User: One glutamate on a helix of tubulin-specific chaperone A from Trichomonas vaginalis hydrogen-bonds to a whole stretch of a nanobody's backbone. How is the interface arranged around it?

Target: MDAKVARQLKINLGAVKRLIKEKASYEQEAKEAADNVQNTTQEPGTYEYKKLVELREEAEAMIKDCERRLKDFVGKLQASLNEANGFPDDPNVIEAKQVLESIK

Starting nanobody: QVQLQESGGGLVQAGGSLRLSCAASGSTSSINAMGWYRQAPGKEREFVAGINIRGIAKYADSVKGRFTISRDNAKNTVYLQMNSLKPEDTAVYYCAVSLLRLTLTVAVPDDLYDYWGQGTQVTVSS

Here is the predicted structure of the unmutated complex.
């Protein structure tokens, strides 16, 4: 495999794998924040209630940011995988196919 | 870019105490979670303690009750107070920081720590 193609495949694979984990971390944050809003004894409109809502909204925005970035890097990973055509036994080619299948 | 510098390591007898510090410099306004890891010779690097931006801490079971993590956000510094040290605590200790914008979550996956220090040696003799 051409060294430039192999390097780019590894970079794009790493970026996709990282973004999947980042998104999962923000999803966990959003769930905890949403539970805090639901379970609070603070009345709507208080400063404390507004702070709980702001935390939920920030986590939800970060999920959407991760989704946008993930879409972009999935495209780059697919392009890198196509350029690595003819090397089906390469460990990064195998893992890239598995990762892309896991997010369909 | 963030640079991390650990200090406070050294040689101590079993039962003794050490306090590690890790000062962050550079683009520090985006630092969020901070943590300590350690690596003994021939072993994989392992989690020791983590602290979120709110100051809520989590510890590995092997150090609970003996180690305390804390942070000073004004100084961009994280600390590890290590008491009742054992020979098994001998390792290179690394600080790490994450830029993920997590306020509630304390447990950050290892590979989501963005910057790592060079490490400080802690040696506990019997």
């Amino acid at each position: 495999m051409d060294a430039k193609v192999a390097r780019q495949l590894k970079i794009n694979l790493g970026a996709v794998k990282r973004l999947i984990k980042e998104k999962a971390s923000y999803e966990q944050e959003a769930k905890e924040a949403a539970d805090n809003v639901q379970n609070t004894t603070q009345e709507p409109g208080t400063y404390e209630y507004k702070k709980l809502v702001e935390l939920r909204e920030e986590a939800e925005a970060m999920i959407k940011d991760c989704e946008r970035r993930l879409k972009d890097f999935v495209g780059k990973l697919q392009a890198s995988l196509n350029e690595a055509n003819g090397f089906p036994d390469d460990p990064n080619v195998i893992e890239a196919k598995q990762v892309l299948e896991s997010i369909k | 870019q963030v640079q991390l510098q650990e200090s406070g390591g050294g040689l101590v007898q079993a039962g003794g105490s050490l306090r590690l510090s890790c000062a962050a410099s550079g683009s520090t306004s985006s630092i969020n979670a901070m943590g300590w890891y350690r690596q003994a010779p021939g072993k994989e690097r392992e989690f020791v303690a983590g602290i979120n931006i709110r100051g809520i801490a989590k510890y590995a079971d092997s150090v609970k009750g003996r180690f305390t993590i804390s942070r000073d956000n004004a100084k961009n510094t994280v600390y590890l107070q290590m008491n009742s040290l054992k020979p098994e605590d001998t390792a290179v200790y690394y600080c790490a920081v994450s830029l993920l914008r997590l306020t509630l979550t304390v447990a950050v996956p290892d590979d989501l720590y963005d910057y790592w220090g060079q490490g400080t040696q802690v040696t506990v003799s019997s």

Model: That is the target's Glu29, with each chain numbered sequentially and no antibody scheme applied. All structures and binding changes here come from computed predictions, not measurements.

The nanobody uses its CDR3 loop, where the backbones of Thr103, Leu104 and Thr105 bond to Glu29. Its Leu100, Leu102, Leu104 and Leu112 lie against the target's helices, while its Arg101, Asp111 and Asp114 form salt bridges with target Glu58, Lys21 and Arg18, respectively.

User: What does the nanobody swap p.Asp110Glu do?

Model: It is predicted to be beneficial, and this variant becomes the best design so far. The CDR3 side chain gains a methylene and keeps its negative charge. Neither residue touches the target steadily, so the contacts do not explain the gain.

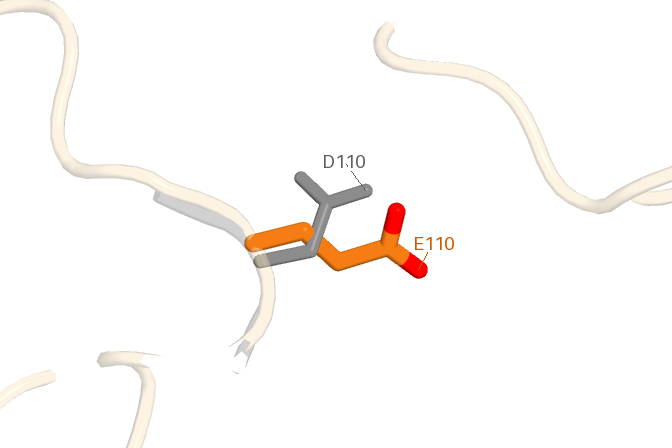
The p.Asp110Glu swap, old side chain gray and new orange, with no target residue (blue in close-ups) near enough to draw. The close-ups each come from a single predicted structure, whose polar contacts are dashed; the text counts only contacts that most of the models share.

User: Building on that, what about p.Leu100Lys?

Model: The predicted effect is strongly negative, so leucine stays. Binder Leu100 rests against target Glu22 and Tyr26, and with lysine the nanobody has no reliable placement. Losing leucine's branched, nonpolar surface may cost more than this lysine recovers from the nearby acid.

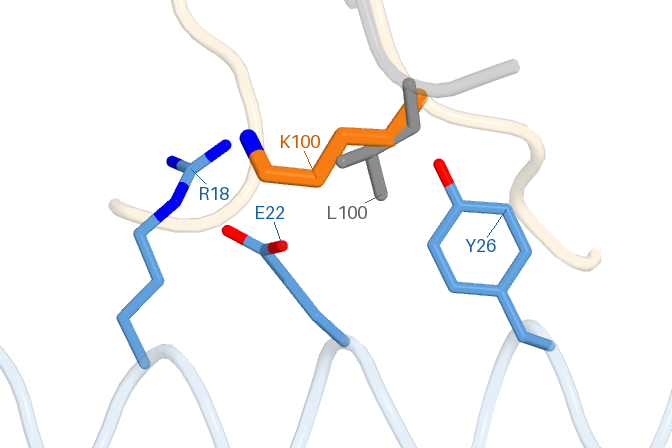
The p.Leu100Lys swap overlaid on the earlier pose, beside target Arg18, Glu22 and Tyr26.

User: How does p.Arg101Lys/p.Thr103Ser/p.Leu112Gly fare?

Model: It is expected to hurt badly and is dropped. Beforehand, binder Arg101 pairs with target Glu58, Thr103 touches target Leu55, and Leu112 covers target Arg18, Lys21 and Glu22. The variant's position is uncertain. Glycine removes an entire side chain and loosens the loop, a plausible cause, but the three swaps cannot be separated here.

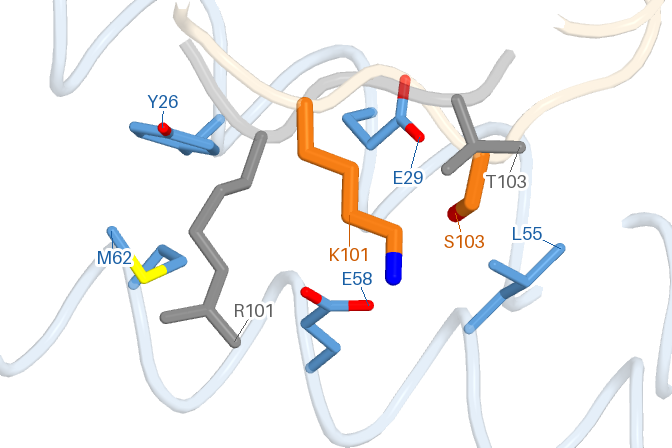
The p.Arg101Lys/p.Thr103Ser swaps on the earlier pose, with target Tyr26, Glu29, Leu55, Glu58 and Met62.

User: And p.Thr103Ile alone?

Model: That is predicted to be neutral, and threonine remains. Either residue touches target Leu55 and bonds through its backbone to Glu29. A backbone bond needs no particular side chain, and the threonine hydroxyl appears dispensable.

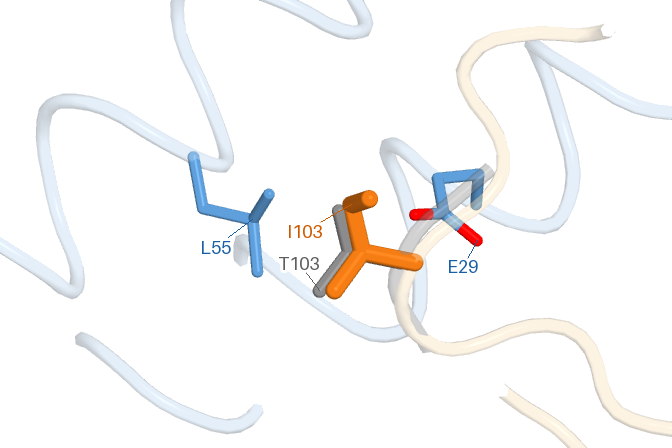
The p.Thr103Ile swap beside target Glu29 and Leu55.

User: What happens with p.Arg101Leu/p.Asp111Asn?

Model: The pair is predicted to be highly deleterious and is not kept. Binder Arg101 and Asp111 form salt bridges with target Glu58 and Lys21, and both replacements are uncharged. Losing those attractions could explain why no dependable complex emerges, though neither swap is isolated.

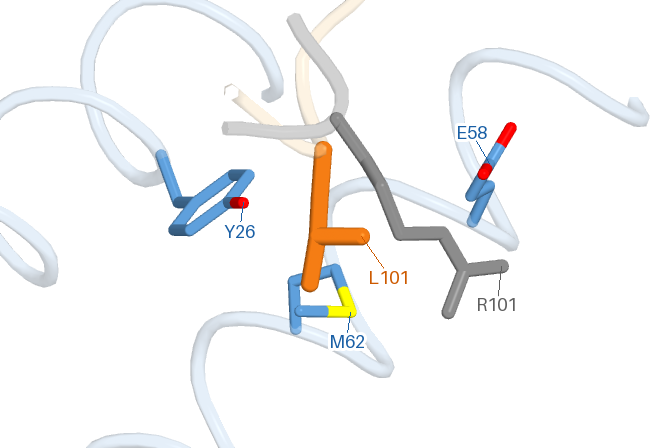
The p.Arg101Leu swap on the earlier pose, near target Tyr26, Glu58 and Met62.

User: What about p.Thr103Leu/p.Leu104Tyr?

Model: A large negative effect is predicted, leaving the best design so far unchanged. Both binder positions keep their backbone bonds to target Glu29 and their contact with Leu55. Tyrosine also lies along target Glu29, Glu32 and Ala33, as leucine does, and extends to Asn36. With the old contacts preserved, they offer no clear explanation.

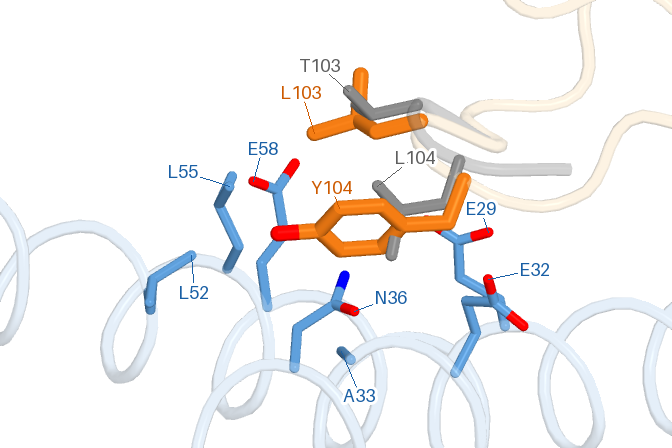
The p.Thr103Leu/p.Leu104Tyr swaps among target Glu29, Glu32, Ala33, Asn36 and Leu55.

User: How does p.Leu112Glu compare?

Model: It is expected to hurt greatly, so Leu112 stays. That leucine lies against target Arg18, Lys21 and Glu22, whereas the variant cannot be placed with confidence. These charged target residues have hydrocarbon stems that probably suit leucine, and a new carboxylate may also repel Glu22.

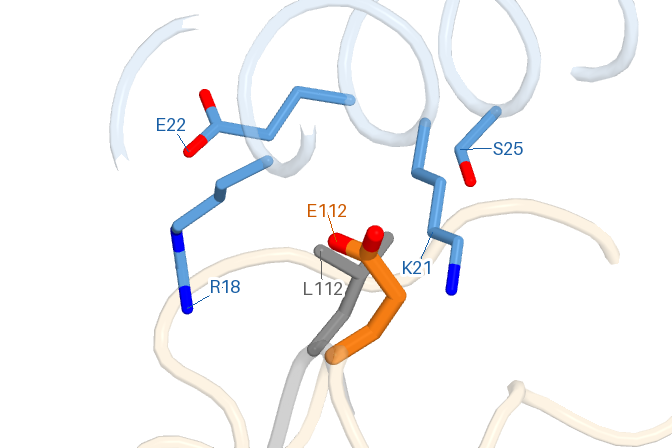
The p.Leu112Glu swap on the earlier pose, with target Arg18, Lys21, Glu22 and Ser25.

User: What comes of p.Arg54Val/p.Arg101Tyr/p.Asp114Tyr?

Model: This variant is predicted to be strongly deleterious and is set aside. Binder Arg54, in CDR2, only grazes target Leu55, but Arg101 and Asp114 pair with target Glu58 and Arg18. Tyrosines bring bulky rings and cannot replace those charges, which may be why the modelled arrangement becomes unreliable. No single swap can be blamed.

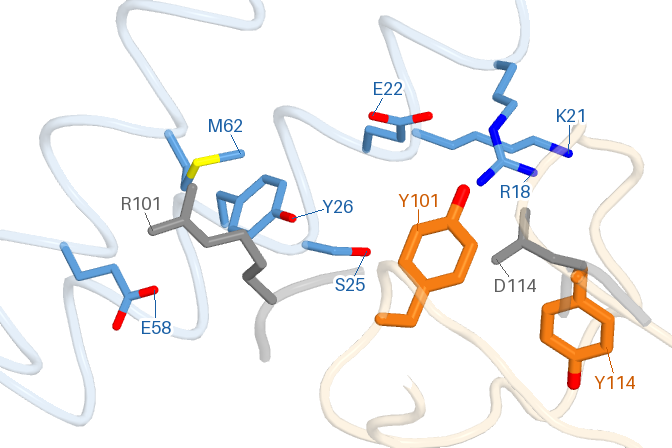
The p.Arg101Tyr/p.Asp114Tyr swaps on the earlier pose, near target Arg18, Tyr26, Glu58 and Met62.

User: And p.Thr103His/p.Thr105Val?

Model: The predicted effect is positive, and both swaps join Glu110 in the best design so far. Binder His103 keeps the contact with target Leu55. Val105 gives up threonine's side-chain hydrogen bond to target Glu29 and instead nestles against Gln28 and Glu29. Both backbone bonds to Glu29 survive. The added packing may outweigh the lost hydroxyl, although histidine could also contribute.

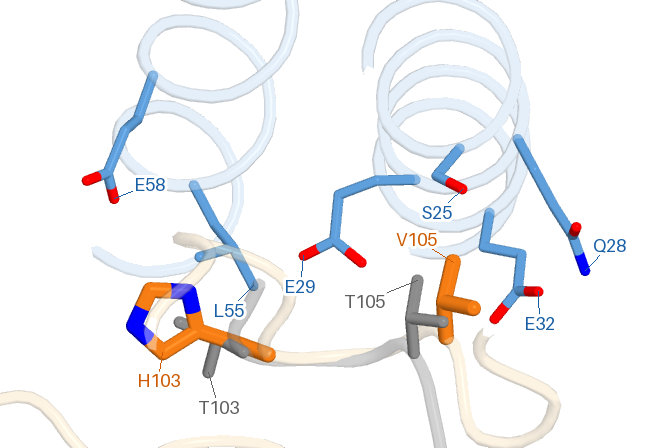
The p.Thr103His/p.Thr105Val swaps beside target Gln28, Glu29, Leu55 and Glu58.

User: From there, what does p.Val105Trp/p.Asp111Glu/p.Leu112Pro do?

Model: It is expected to hurt severely, and none of it carries forward. The swaps alter binder Val105 beside target Gln28, Asp111 paired with target Lys21, and Leu112 over target Arg18, Lys21 and Glu22. No trustworthy placement remains. Tryptophan's bulk, glutamate's longer reach or proline's backbone constraint could each disturb the loop.

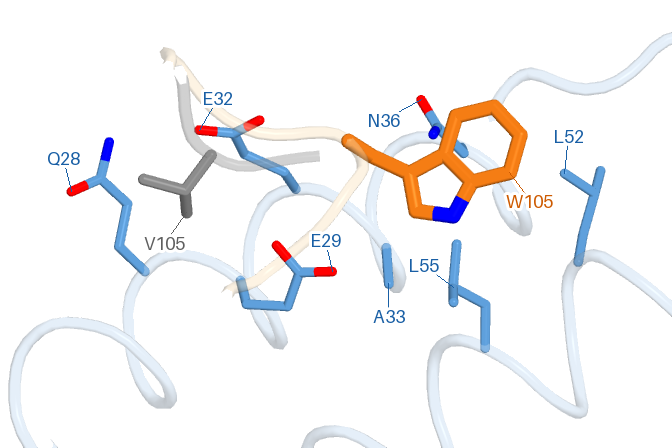
The p.Val105Trp swap on the earlier pose, with target Gln28, Glu29 and Glu32.

User: What about p.Arg101Lys by itself?

Model: The prediction is neutral, so arginine stays. Lysine keeps the backbone bond to target Tyr26 and the packing against Tyr26, Glu58 and Met62, but lacks the Glu58 salt bridge. That bridge therefore seems dispensable when a long, positive side chain still fills the space. The earlier triple containing this swap probably owes its loss to the other swaps or to the combination.

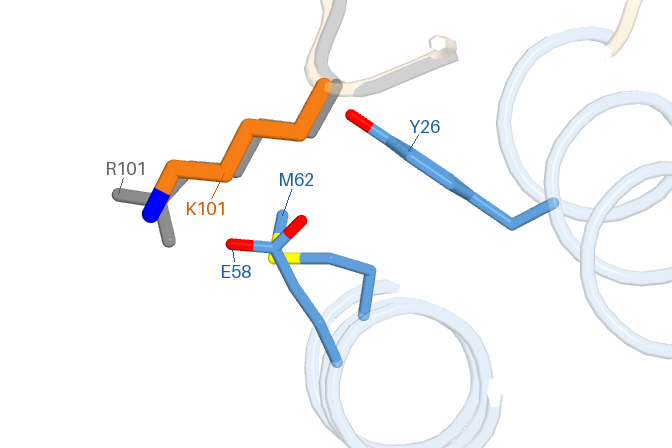
The p.Arg101Lys swap against target Tyr26, Glu58 and Met62.

User: How does p.Leu100Phe/p.Leu102Ile/p.Leu112Tyr turn out?

Model: Its predicted effect is sharply negative, and the leucines remain. Binder Leu100 touches target Glu22, Leu102 sits on target Ser25, Tyr26 and Glu29, and Leu112 spans target Arg18, Lys21 and Glu22. The variant finds no convincing fit. Two rings and a shifted branch point preserve much of the hydrophobic character, suggesting that shape matters somewhere among these positions.

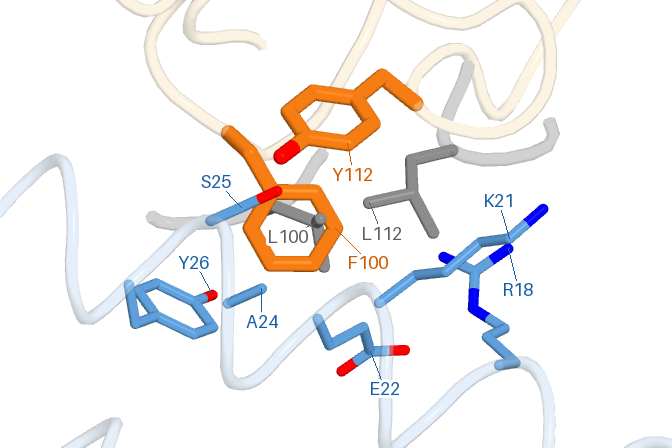
The p.Leu100Phe/p.Leu112Tyr swaps on the earlier pose, near target Arg18, Lys21, Glu22 and Tyr26.

User: And p.Leu100Arg/p.Val105Pro/p.Leu112Ser?

Model: That combination is predicted to be very deleterious and is discarded. Both binder leucines touch target Glu22, and Val105 bonds through its backbone to target Glu29, but the new contacts are too uncertain to read. Proline has no backbone NH to donate, and serine offers little nonpolar surface. Either could matter, and arginine's own effect is unresolved.

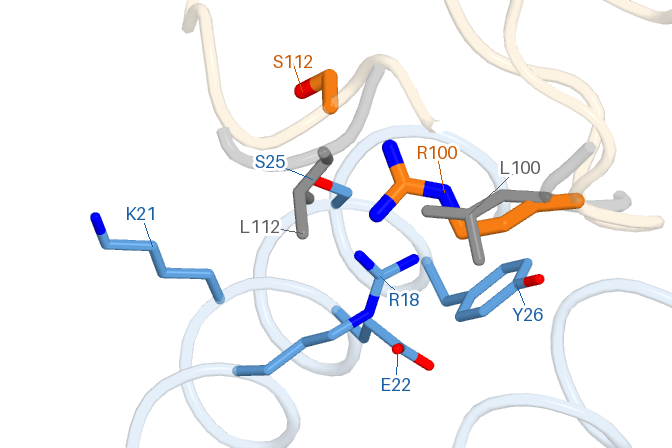
The p.Leu100Arg/p.Leu112Ser swaps on the earlier pose, with target Arg18, Lys21, Glu22 and Tyr26.

User: What happens with p.Ile53Ser/p.Leu100Arg/p.Arg101Lys?

Model: It is expected to help, and all three swaps enter the best design so far. Binder Arg100 replaces leucine's packing with a salt bridge to target Glu22. Lys101 still lies against target Tyr26, Glu58 and Met62, without arginine's bridge, while CDR2 position 53 has no steady contact before or after.

Elsewhere, binder His103 gains a hydrogen bond to target Glu58, and Pro109 meets target Lys21. Binder Asp111 and Leu112 stop packing against Lys21, and Leu112 also leaves target Arg18. The new salt bridge is a plausible contributor, but it is not isolated. Given the poor prediction for lysine at 100, positive charge alone seems insufficient, and arginine's geometry or the surrounding swaps may matter.

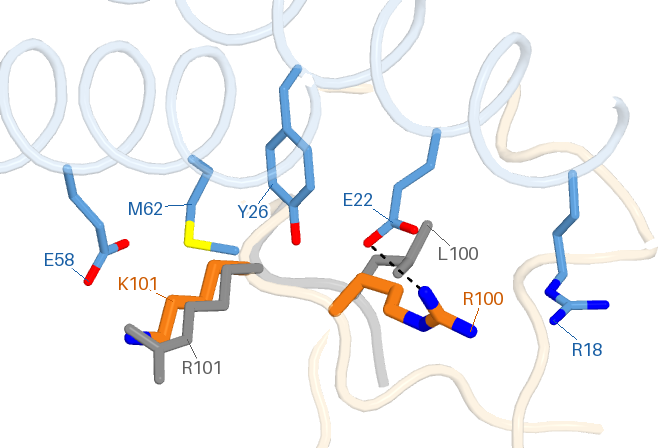
The p.Leu100Arg/p.Arg101Lys swaps beside target Glu22, Tyr26, Glu58 and Met62.

User: What does p.Leu112Glu do in this setting?

Model: Again the predicted effect is strongly negative, and leucine is retained. Binder Leu112 now touches only target Glu22, yet glutamate still leaves the complex poorly defined. Replacing a nonpolar contact with an acid beside another acid would fit both results.

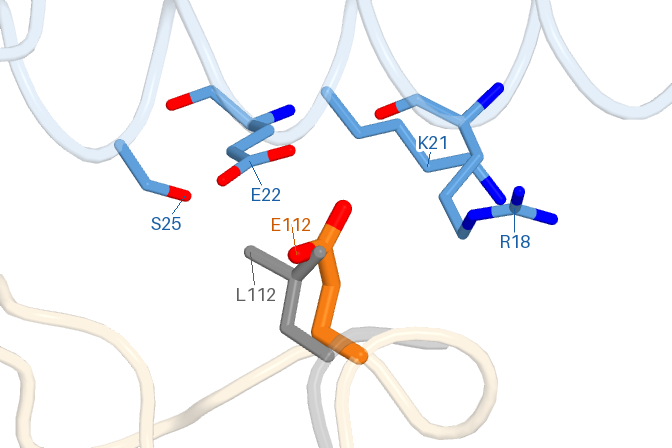
The p.Leu112Glu swap overlaid on the earlier pose, near target Arg18, Lys21, Glu22 and Ser25.

User: And p.Leu104Tyr on its own?

Model: It is predicted to be neutral, so Leu104 stays. Tyrosine preserves leucine's contacts and adds packing and a hydrogen bond with target Asn36, for no evident gain. This casts suspicion on leucine at 103, or the pairing, in p.Thr103Leu/p.Leu104Tyr, although the surrounding design now differs.

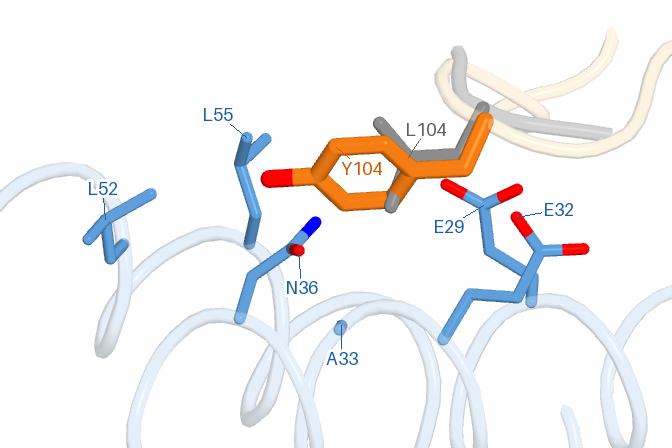
The p.Leu104Tyr swap among target Glu29, Glu32, Ala33, Asn36 and Leu55.

User: What about p.Asp111Phe/p.Leu112Arg?

Model: These swaps are expected to hurt a great deal and are not adopted. Binder Asp111 pairs with target Lys21, and Leu112 rests on target Glu22, but the variant has no credible placement. Phenylalanine cannot form the salt bridge, and arginine brings positive charge near target Arg18 and Lys21, so either or both may be responsible.

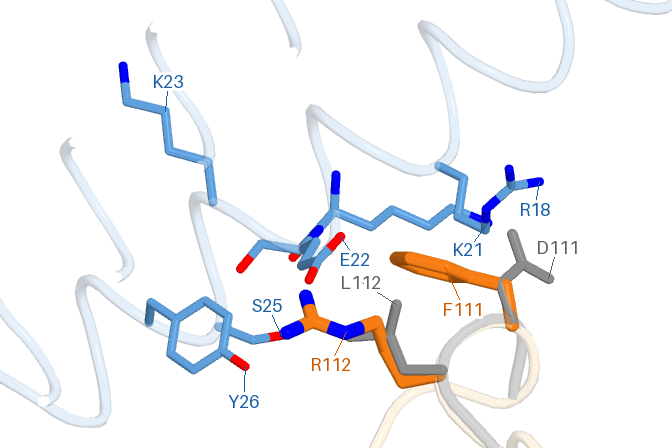
The p.Asp111Phe/p.Leu112Arg swaps on the earlier pose, with target Arg18, Lys21 and Glu22.

User: Which design is best overall?

Model: The one carrying p.Ile53Ser/p.Leu100Arg/p.Arg101Lys/p.Thr103His/p.Thr105Val/p.Asp110Glu. It is predicted to bind far better than the starting nanobody, and its interface is modelled with confidence.

Final nanobody: QVQLQESGGGLVQAGGSLRLSCAASGSTSSINAMGWYRQAPGKEREFVAGINSRGIAKYADSVKGRFTISRDNAKNTVYLQMNSLKPEDTAVYYCAVSLRKLHLVVAVPEDLYDYWGQGTQVTVSS

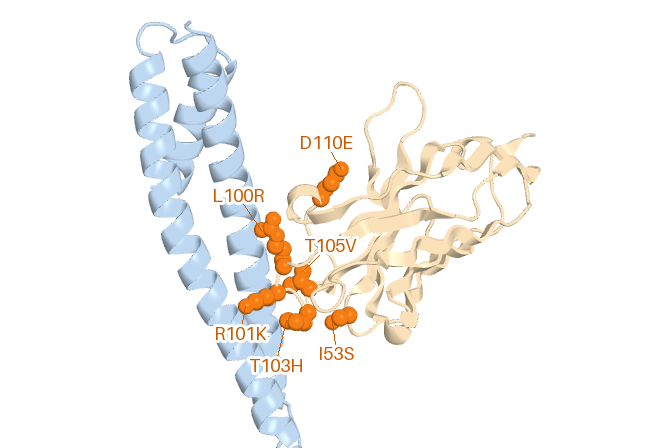
The whole final complex, target pale blue and binder pale orange, with side chains that differ from the start as orange spheres.

User: So what does this target want from a binder?

Model: The predictions favor a CDR3 whose backbone at 103 to 105 bonds to target Glu29, with leucines at 102 and 104 lying against the helices. Histidine at 103 and valine at 105 are favored together, and tyrosine at 104 is tolerated in the final setting. Position 101 suits a long, positive side chain across target Tyr26, Glu58 and Met62. Arginine at 100 pairs with target Glu22 in the best combination, while aspartate at 111 meets target Lys21 and leucine at 112 covers target Glu22.

They disfavor glutamate at 112 most clearly, and every combination replacing that leucine also fares poorly. Lysine at 100 is disfavored in the early design. With less certainty, because the swaps come in groups, they also argue against proline at 105 or 112, aromatic rings at 100 or 105, and removing the charge at 101 or 111.